Minibinder variants against an AMP-activated protein kinase glycogen-binding domain

The target was an AMP-activated protein kinase glycogen-binding domain-containing protein.

Target sequence: MDKTNKQKNKRRKITFTLEDIEAKEVHLVGNFNDWNVGAHPMKNVGNGKWRKQLALPTGKYEYKFMVDGYWMVDPANEQTCPNCFGTYNSIVSLIV

Starting minibinder: SSSIAVALAREIVAGLGSTKPSLIEDIAEFLSKQGVRSLAEADEVKDELFDFLESKGMGEQSKAQLRATLEVVIAREAKAEQ

Computed backbone of the complex, before any changes:
Amino acid sequence: MDKTNKQKNKRRKITFTLEDIEAKEVHLVGNFNDWNVGAHPMKNVGNGKWRKQLALPTGKYEYKFMVDGYWMVDPANEQTCPNCFGTYNSIVSLIV
Amino acid sequence: SSSIAVALAREIVAGLGSTKPSLIEDIAEFLSKQGVRSLAEADEVKDELFDFLESKGMGEQSKAQLRATLEVVIAREAKAEQ
């Protein structure tokens, strides 16, 4: 087994945080969960702060938050890419 | 496209946070051809809608995001009718 393939499969922990949002529900949604809104509910940690940690392989990921039924880019992350809807998705790259 | 189909298409596309006219027109064209008159009926034919949009160039990631949006929009409408 190639050593590079073993390193490529290693998962890294990443924490997603949304601050200053008063909401009933916040969900983390992206290509890592096939845009399934129900897969990754975020934890309300108080004072409008929401958090979710994932373990993901290395790669480039697109995501958004779903806040009480409305899409929202990650305001703490300047990295975005356009989508075919005329809006933007947030992106994060996980390397080694 | 019928005025009902256009209104439904606008509602779906607004769920994406978008008012993109070409997307509204494409969805309205499909819904009109299928005789769809409600979001519930749009849900019944959503796989065919996604096949149609794929034929217009929509990729798998975009289809998944639209599917999630349609689910949310339908849930909001069902709650509002109660």

All structures and binding outcomes below were computed, and none was measured.

1. S18F/A64W/R76L was made on the starting design, the first template (the best design so far). Binder Ser18 had touched target Phe85 and hydrogen-bonded to its backbone, while Ala64 lay against target Trp35. Binder Arg76 had bonded to the target's Gly69 backbone and rested on its Tyr70. Against the template, predicted binding was far inferior. No reliable pose emerged; added bulk, lost hydrogen bonds or both could have been responsible.

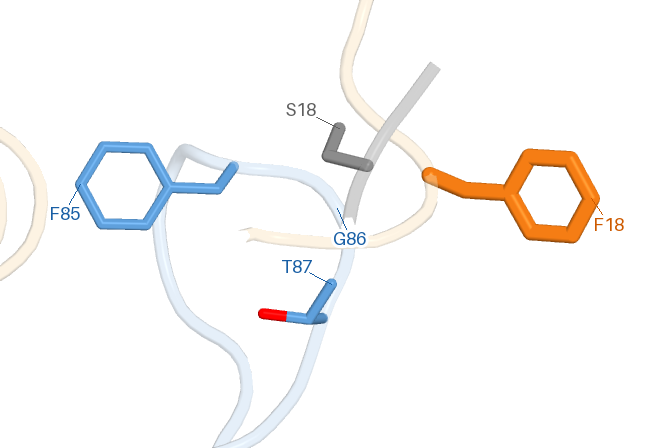
S18F overlaid on the template's pose near target Phe85, Gly86 and Thr87, with the old side chain gray, the new one orange and target residues blue. Throughout, dashed lines are the polar contacts of just the one model drawn; the text goes by what most predictions agree on, which may be fewer bonds.

2. L16Y/L23V/A68V changed binder Leu16 and Leu23, both against target Phe85, and Ala68, against target Trp71. Grafting these onto the template loosened its predicted grip. Binder Tyr16 hydrogen-bonded to target Trp71 and Val68 reached target Trp35 and Val37, but binder Ser18 and Gln65 left Phe85. The rearrangement around that ring may have outweighed the gains.

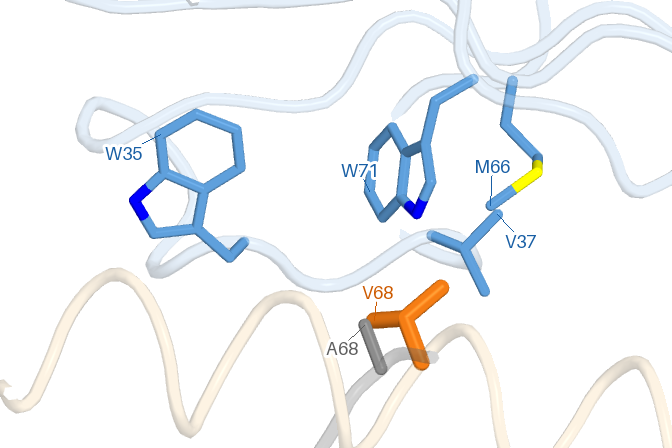
A68V with target Trp35, Val37, Met66 and Trp71.

3. L16F alone changed the helix 1 leucine that touched target Phe85. The model registered a regression from the template. The variant could not be placed confidently, suggesting that a rigid ring fitted here less well than leucine.

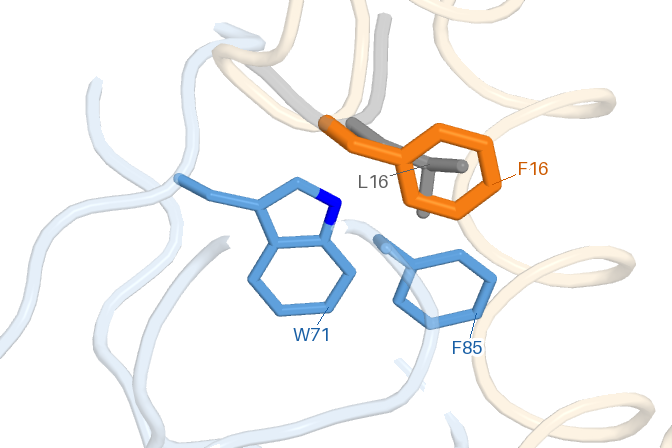
L16F with target Trp71 and Phe85.

4. Q65I changed binder Gln65 in helix 4, which had touched target Trp35, Trp71 and Phe85 and hydrogen-bonded to target Asn89. Its modelled binding was far superior to the template's. Ile65 lost the hydrogen bond but kept the aromatic neighbours, which probably suited its nonpolar side chain in this setting. This variant became the template.

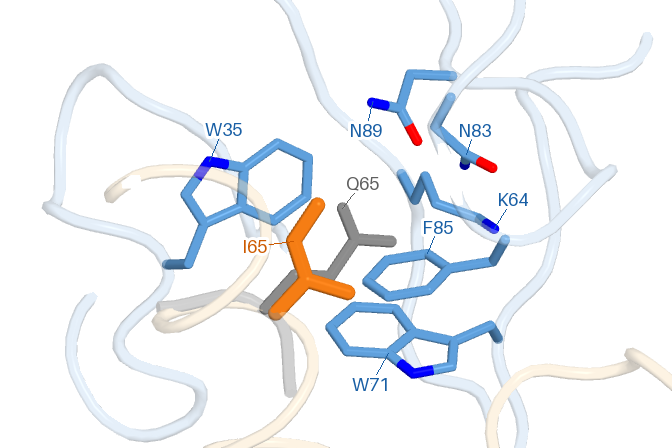
Q65I with target Trp35, Lys64, Trp71, Asn83, Phe85 and Asn89.

5. S32A/I65Q/A68S changed binder Ser32, which had no steady target contact, Ile65, among the target's aromatic rings, and Ala68, against target Trp71. These changes greatly weakened the predicted grip. Gln65 regained target Asn89, while Ser68 left Trp71 and bonded to the target's Trp35 backbone. Undoing the previous gain plausibly explained much of the loss.

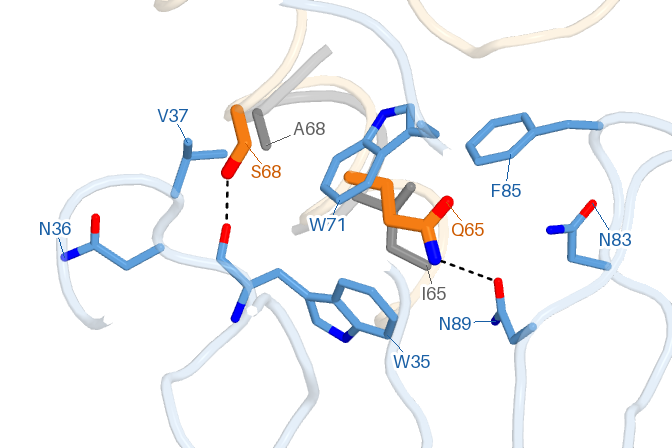
I65Q/A68S with target Trp35, Asn36, Val37, Trp71, Asn83, Phe85 and Asn89.

6. L16F/K20I/L66P changed binder Leu16 and Lys20, which touched target Phe85, and Leu66, which only grazed it. Lys20 had also hydrogen-bonded to the target's Cys84 backbone. The computed result was a large regression, with no dependable pose. L16F had already been unfavorable alone, and proline may have disrupted helix 4.

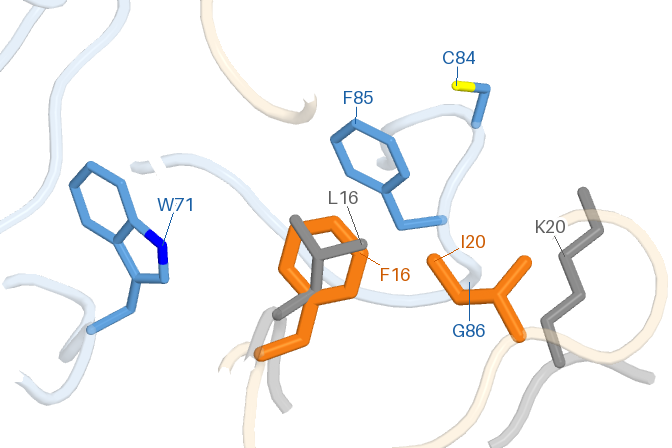
K20I/L16F overlaid on the template's pose near target Trp71, Cys84, Phe85 and Gly86.

7. K20E/Q61R/R76K changed binder Lys20, at target Cys84 and Phe85; Gln61, hydrogen-bonded to target Trp35 and Glu62; and Arg76, at target Gly69 and Tyr70. Compared with the template, predicted binding was much poorer. The pose was uncertain. Glutamate may have been unable to replace the bond from Lys20, but no change was isolated.

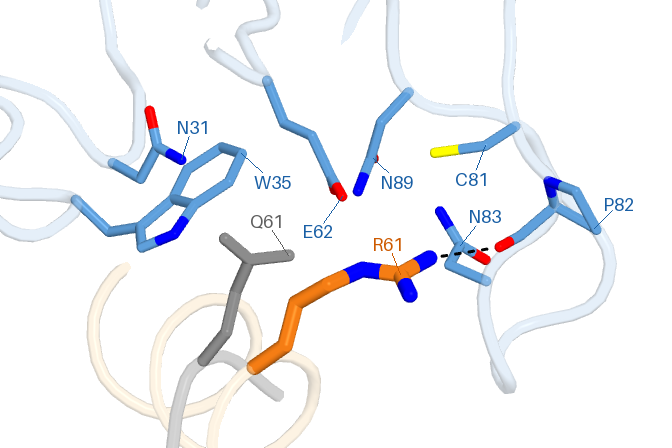
Q61R with target Asn31, Trp35, Glu62, Cys81, Pro82, Asn83 and Asn89.

8. Q34K/D47F/Q61H changed binder Gln34 and Asp47, neither in steady target contact, and Gln61, bonded to target Trp35 and Glu62. Adding these loosened the modelled grip. His61 kept the bond to Trp35 but merely touched Glu62. That lost bond, or a hydrophobic Phe47 away from the interface, may have offset new contacts elsewhere.

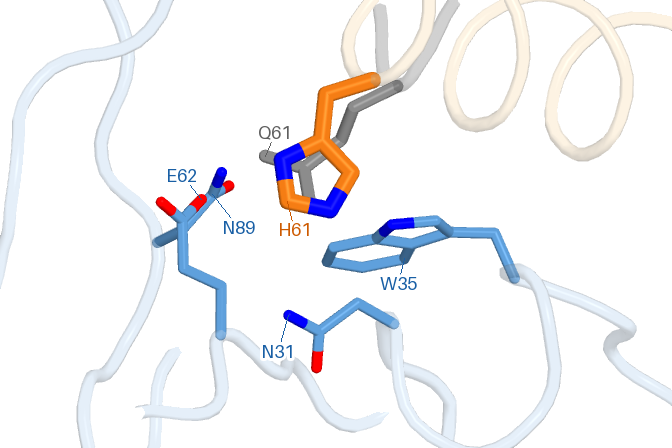
Q61H with target Asn31, Trp35, Glu62 and Asn89.

9. I24T/M58Y/I65Q changed binder Ile24, which had no steady target contact, loop residue Met58, against target Cys84, and Ile65, among the aromatic rings. The prediction was an improvement on the template. Tyr58 stayed on Cys84, and Gln65 regained target Asn89. Binder Leu66 settled against target Phe85 and the binder's Thr69 backbone bonded to target Trp71, while binder Gln61 left target Trp35. Since isoleucine had been better in isolation, Tyr58 or Thr24 probably compensated by reseating the binder. All three changes were carried forward.

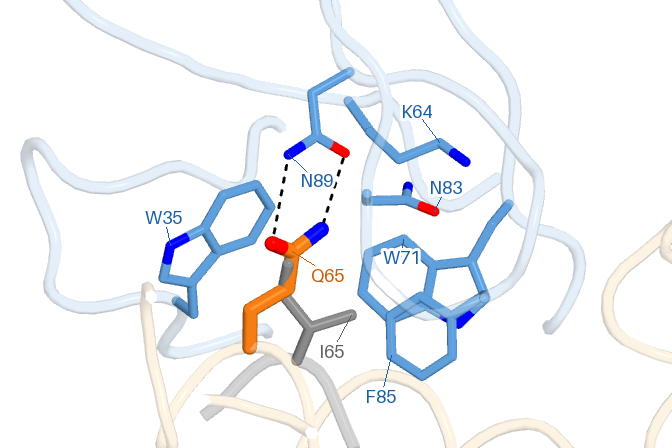
I65Q with target Trp35, Lys64, Trp71, Asn83, Phe85 and Asn89.

10. R76S changed the helix 4 arginine that bonded to the target's Gly69 backbone and lay on its Gly69 and Tyr70. Set against the template, its computed binding was far inferior. Ser76 only brushed Gly69, apparently too short to supply either the hydrogen bond or the packing.

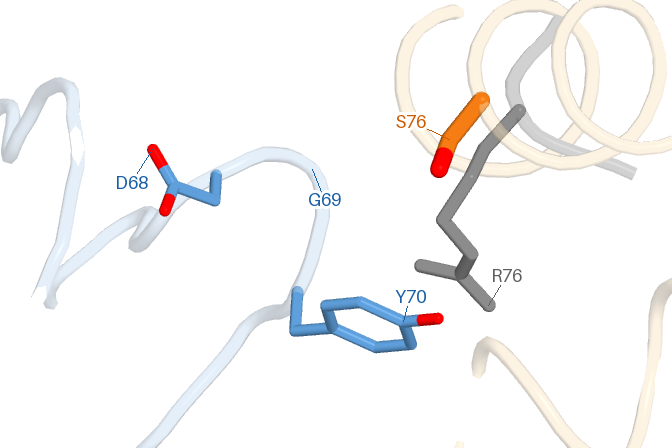
R76S with target Asp68, Gly69 and Tyr70.

11. A80K changed binder Ala80, near the end of helix 4 and without steady target contact. The predicted grip was essentially unchanged. Lys80 hydrogen-bonded to target Tyr70, but a flexible bond at the interface's edge was probably worth little. The template kept Ala80.

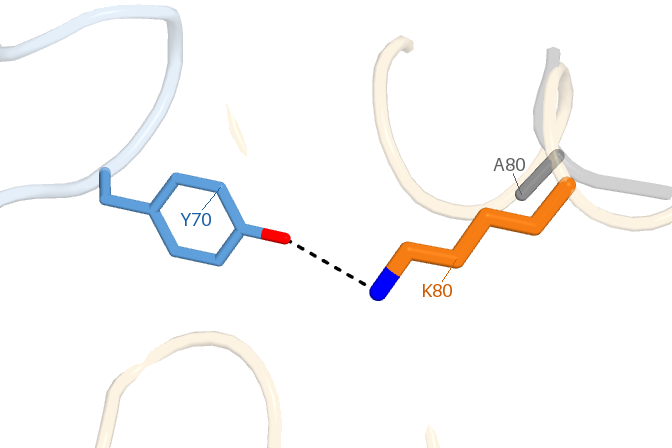
A80K with target Tyr70.

12. K20W changed the binder loop lysine that bonded to the target's Cys84 backbone and touched its Phe85 and Gly86. The modelled outcome was a large regression. Trp20 touched all of these but lost the hydrogen bond, and binder Leu70 came off Phe85. Aromatic bulk seemed a poor substitute for a slender hydrogen-bond donor.

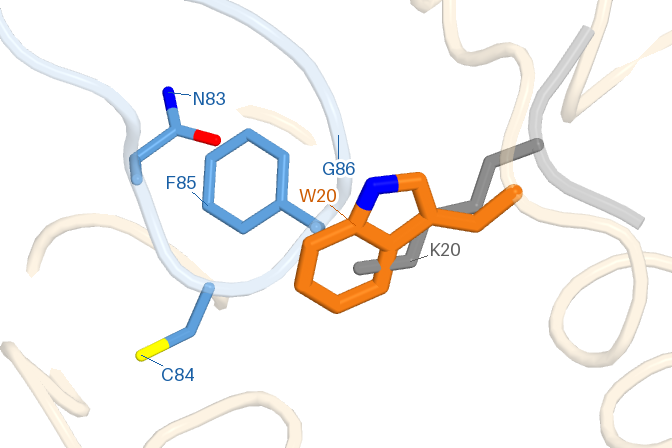
K20W with target Asn83, Cys84, Phe85 and Gly86.

13. L23M/Q65N/R76E changed binder Leu23, on target Phe85; Gln65, at target Trp35, Phe85 and Asn89; and Arg76, at target Gly69 and Tyr70. Predicted binding fell far below the template's, and no pose was convincing. Losing Arg76 could have sufficed, as R76S suggested, though the shorter Asn65 may have contributed.

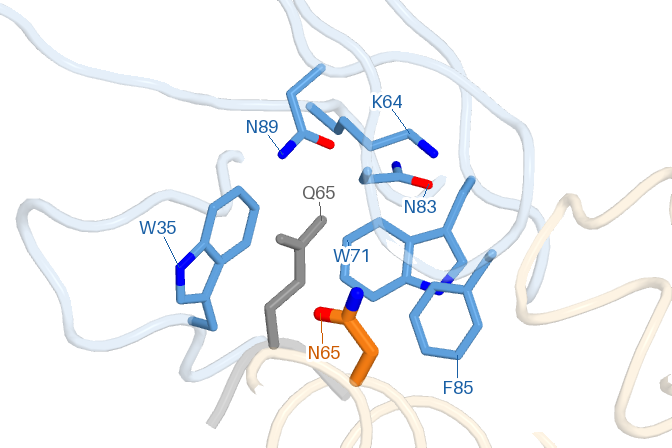
Q65N with target Trp35, Lys64, Trp71, Asn83, Phe85 and Asn89.

14. L16V/T69Q/L70F changed binder Leu16, Thr69 and Leu70, all against target Phe85; Thr69 had also touched target Trp71 and bonded to it through its own backbone. Grafting these on sharply loosened the computed grip. The model found no trustworthy pose, perhaps because several walls of the pocket around Phe85 were reshaped at once.

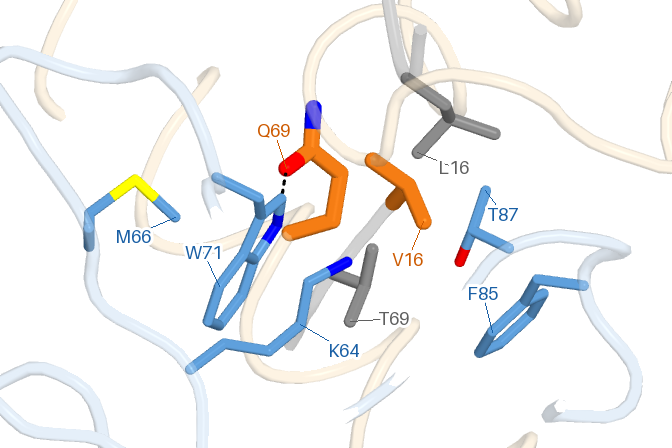
T69Q/L16V with target Lys64, Met66, Trp71, Phe85 and Thr87.

15. Q34K/D47N/T69E changed binder Gln34 and Asp47, both without steady target contact, and Thr69, against target Trp71 and Phe85. The model registered an improvement on the template. Glu69 kept those contacts and the backbone bond, and added a salt bridge to target Lys64. This charge pairing was the likeliest cause, although the other changes were not tested alone. The variant became the template.

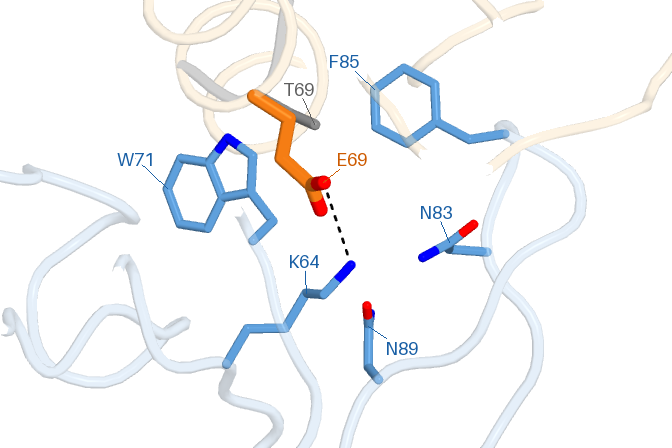
T69E with target Lys64, Trp71, Asn83, Phe85 and Asn89.

16. L16D/K20V/Q65I changed binder Leu16, on target Phe85; Lys20, at target Cys84 and Phe85; and Gln65, at target Trp35 and Asn89. Predicted binding was far inferior to the template's, with no reliable placement. A charge beside Phe85 and the loss of lysine were likelier causes than the previously favorable Ile65.

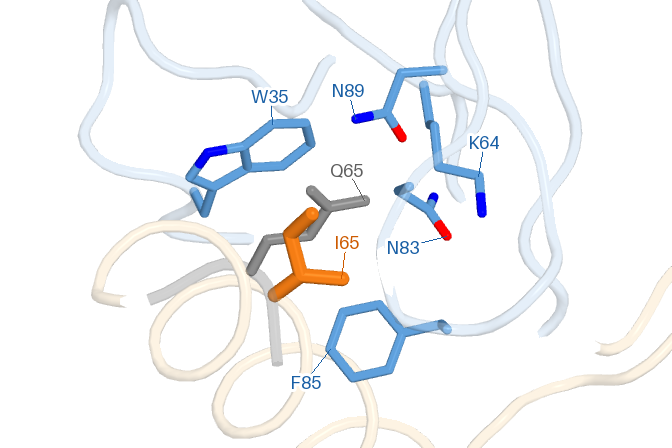
Q65I with target Trp35, Lys64, Asn83, Phe85 and Asn89.

17. K20P/A68L/R76L changed binder Ala68, against target Trp35, along with Lys20 and Arg76, which bonded to the target backbone at Cys84 and Gly69 respectively. The modelled grip became much looser, and the pose was unresolved. Removing both hydrogen-bonding side chains probably sufficed, leaving the effect of Leu68 unknown.

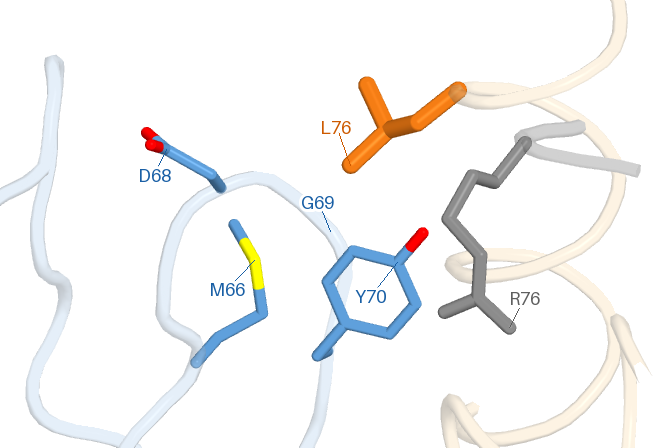
R76L with target Met66, Asp68, Gly69 and Tyr70.

18. Q65K changed the binder glutamine that touched target Trp35 and bonded to target Asn89. The prediction was a large regression. Lys65 stayed on Trp35 and formed a salt bridge with target Glu62, but lost Asn89. Binder Glu69 also lost its packing against target Lys64, and binder Lys20 left target Phe85. A positive charge near Lys64 may have disturbed more than the new bridge repaid.

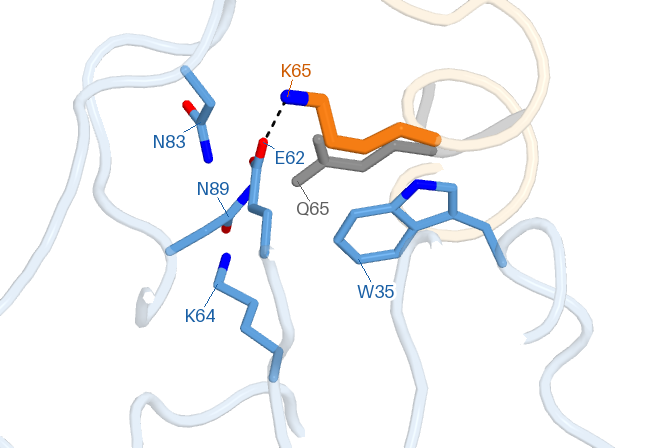
Q65K with target Trp35, Glu62, Lys64, Asn83 and Asn89.

The best design was variant 15, which differed from the start by I24T/Q34K/D47N/M58Y/T69E. It had a confidently modelled interface and was predicted to bind far better than the starting design.

Final minibinder: SSSIAVALAREIVAGLGSTKPSLTEDIAEFLSKKGVRSLAEADEVKNELFDFLESKGYGEQSKAQLRAELEVVIAREAKAEQ

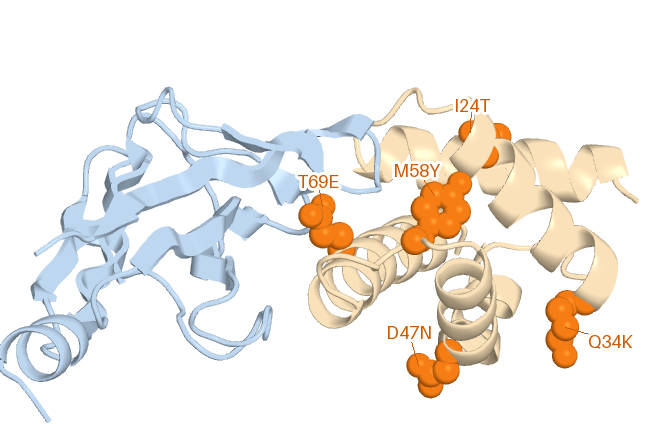
The final complex, with the target pale blue, the binder pale orange and side chains that differ from the start as orange spheres.

The predictions favored a snug, mostly aliphatic pocket for target Phe85, lined by binder Leu16, Leu23, Leu66 and Leu70. Binder Lys20 and Arg76 appeared to be key anchors, both long donors bonded to the target backbone, at Cys84 and Gly69 respectively. Every variant replacing either fared much worse. Binder Ser18 bonded to the Phe85 backbone, and Tyr58 covered Cys84.

Along helix 4, the favored design kept small Ala64 and Ala68 against target Trp35, Val72 against target Met66 and Trp71, and acidic Glu69 opposite target Lys64. Binder position 65 depended on its surroundings: isoleucine did far better on the starting design, while the best design used glutamine to reach target Asn89. The predictions argued against lysine at 65, phenylalanine at 16, tryptophan at 20 and a short side chain at 76, and gave no reward for an extra peripheral hydrogen bond from position 80.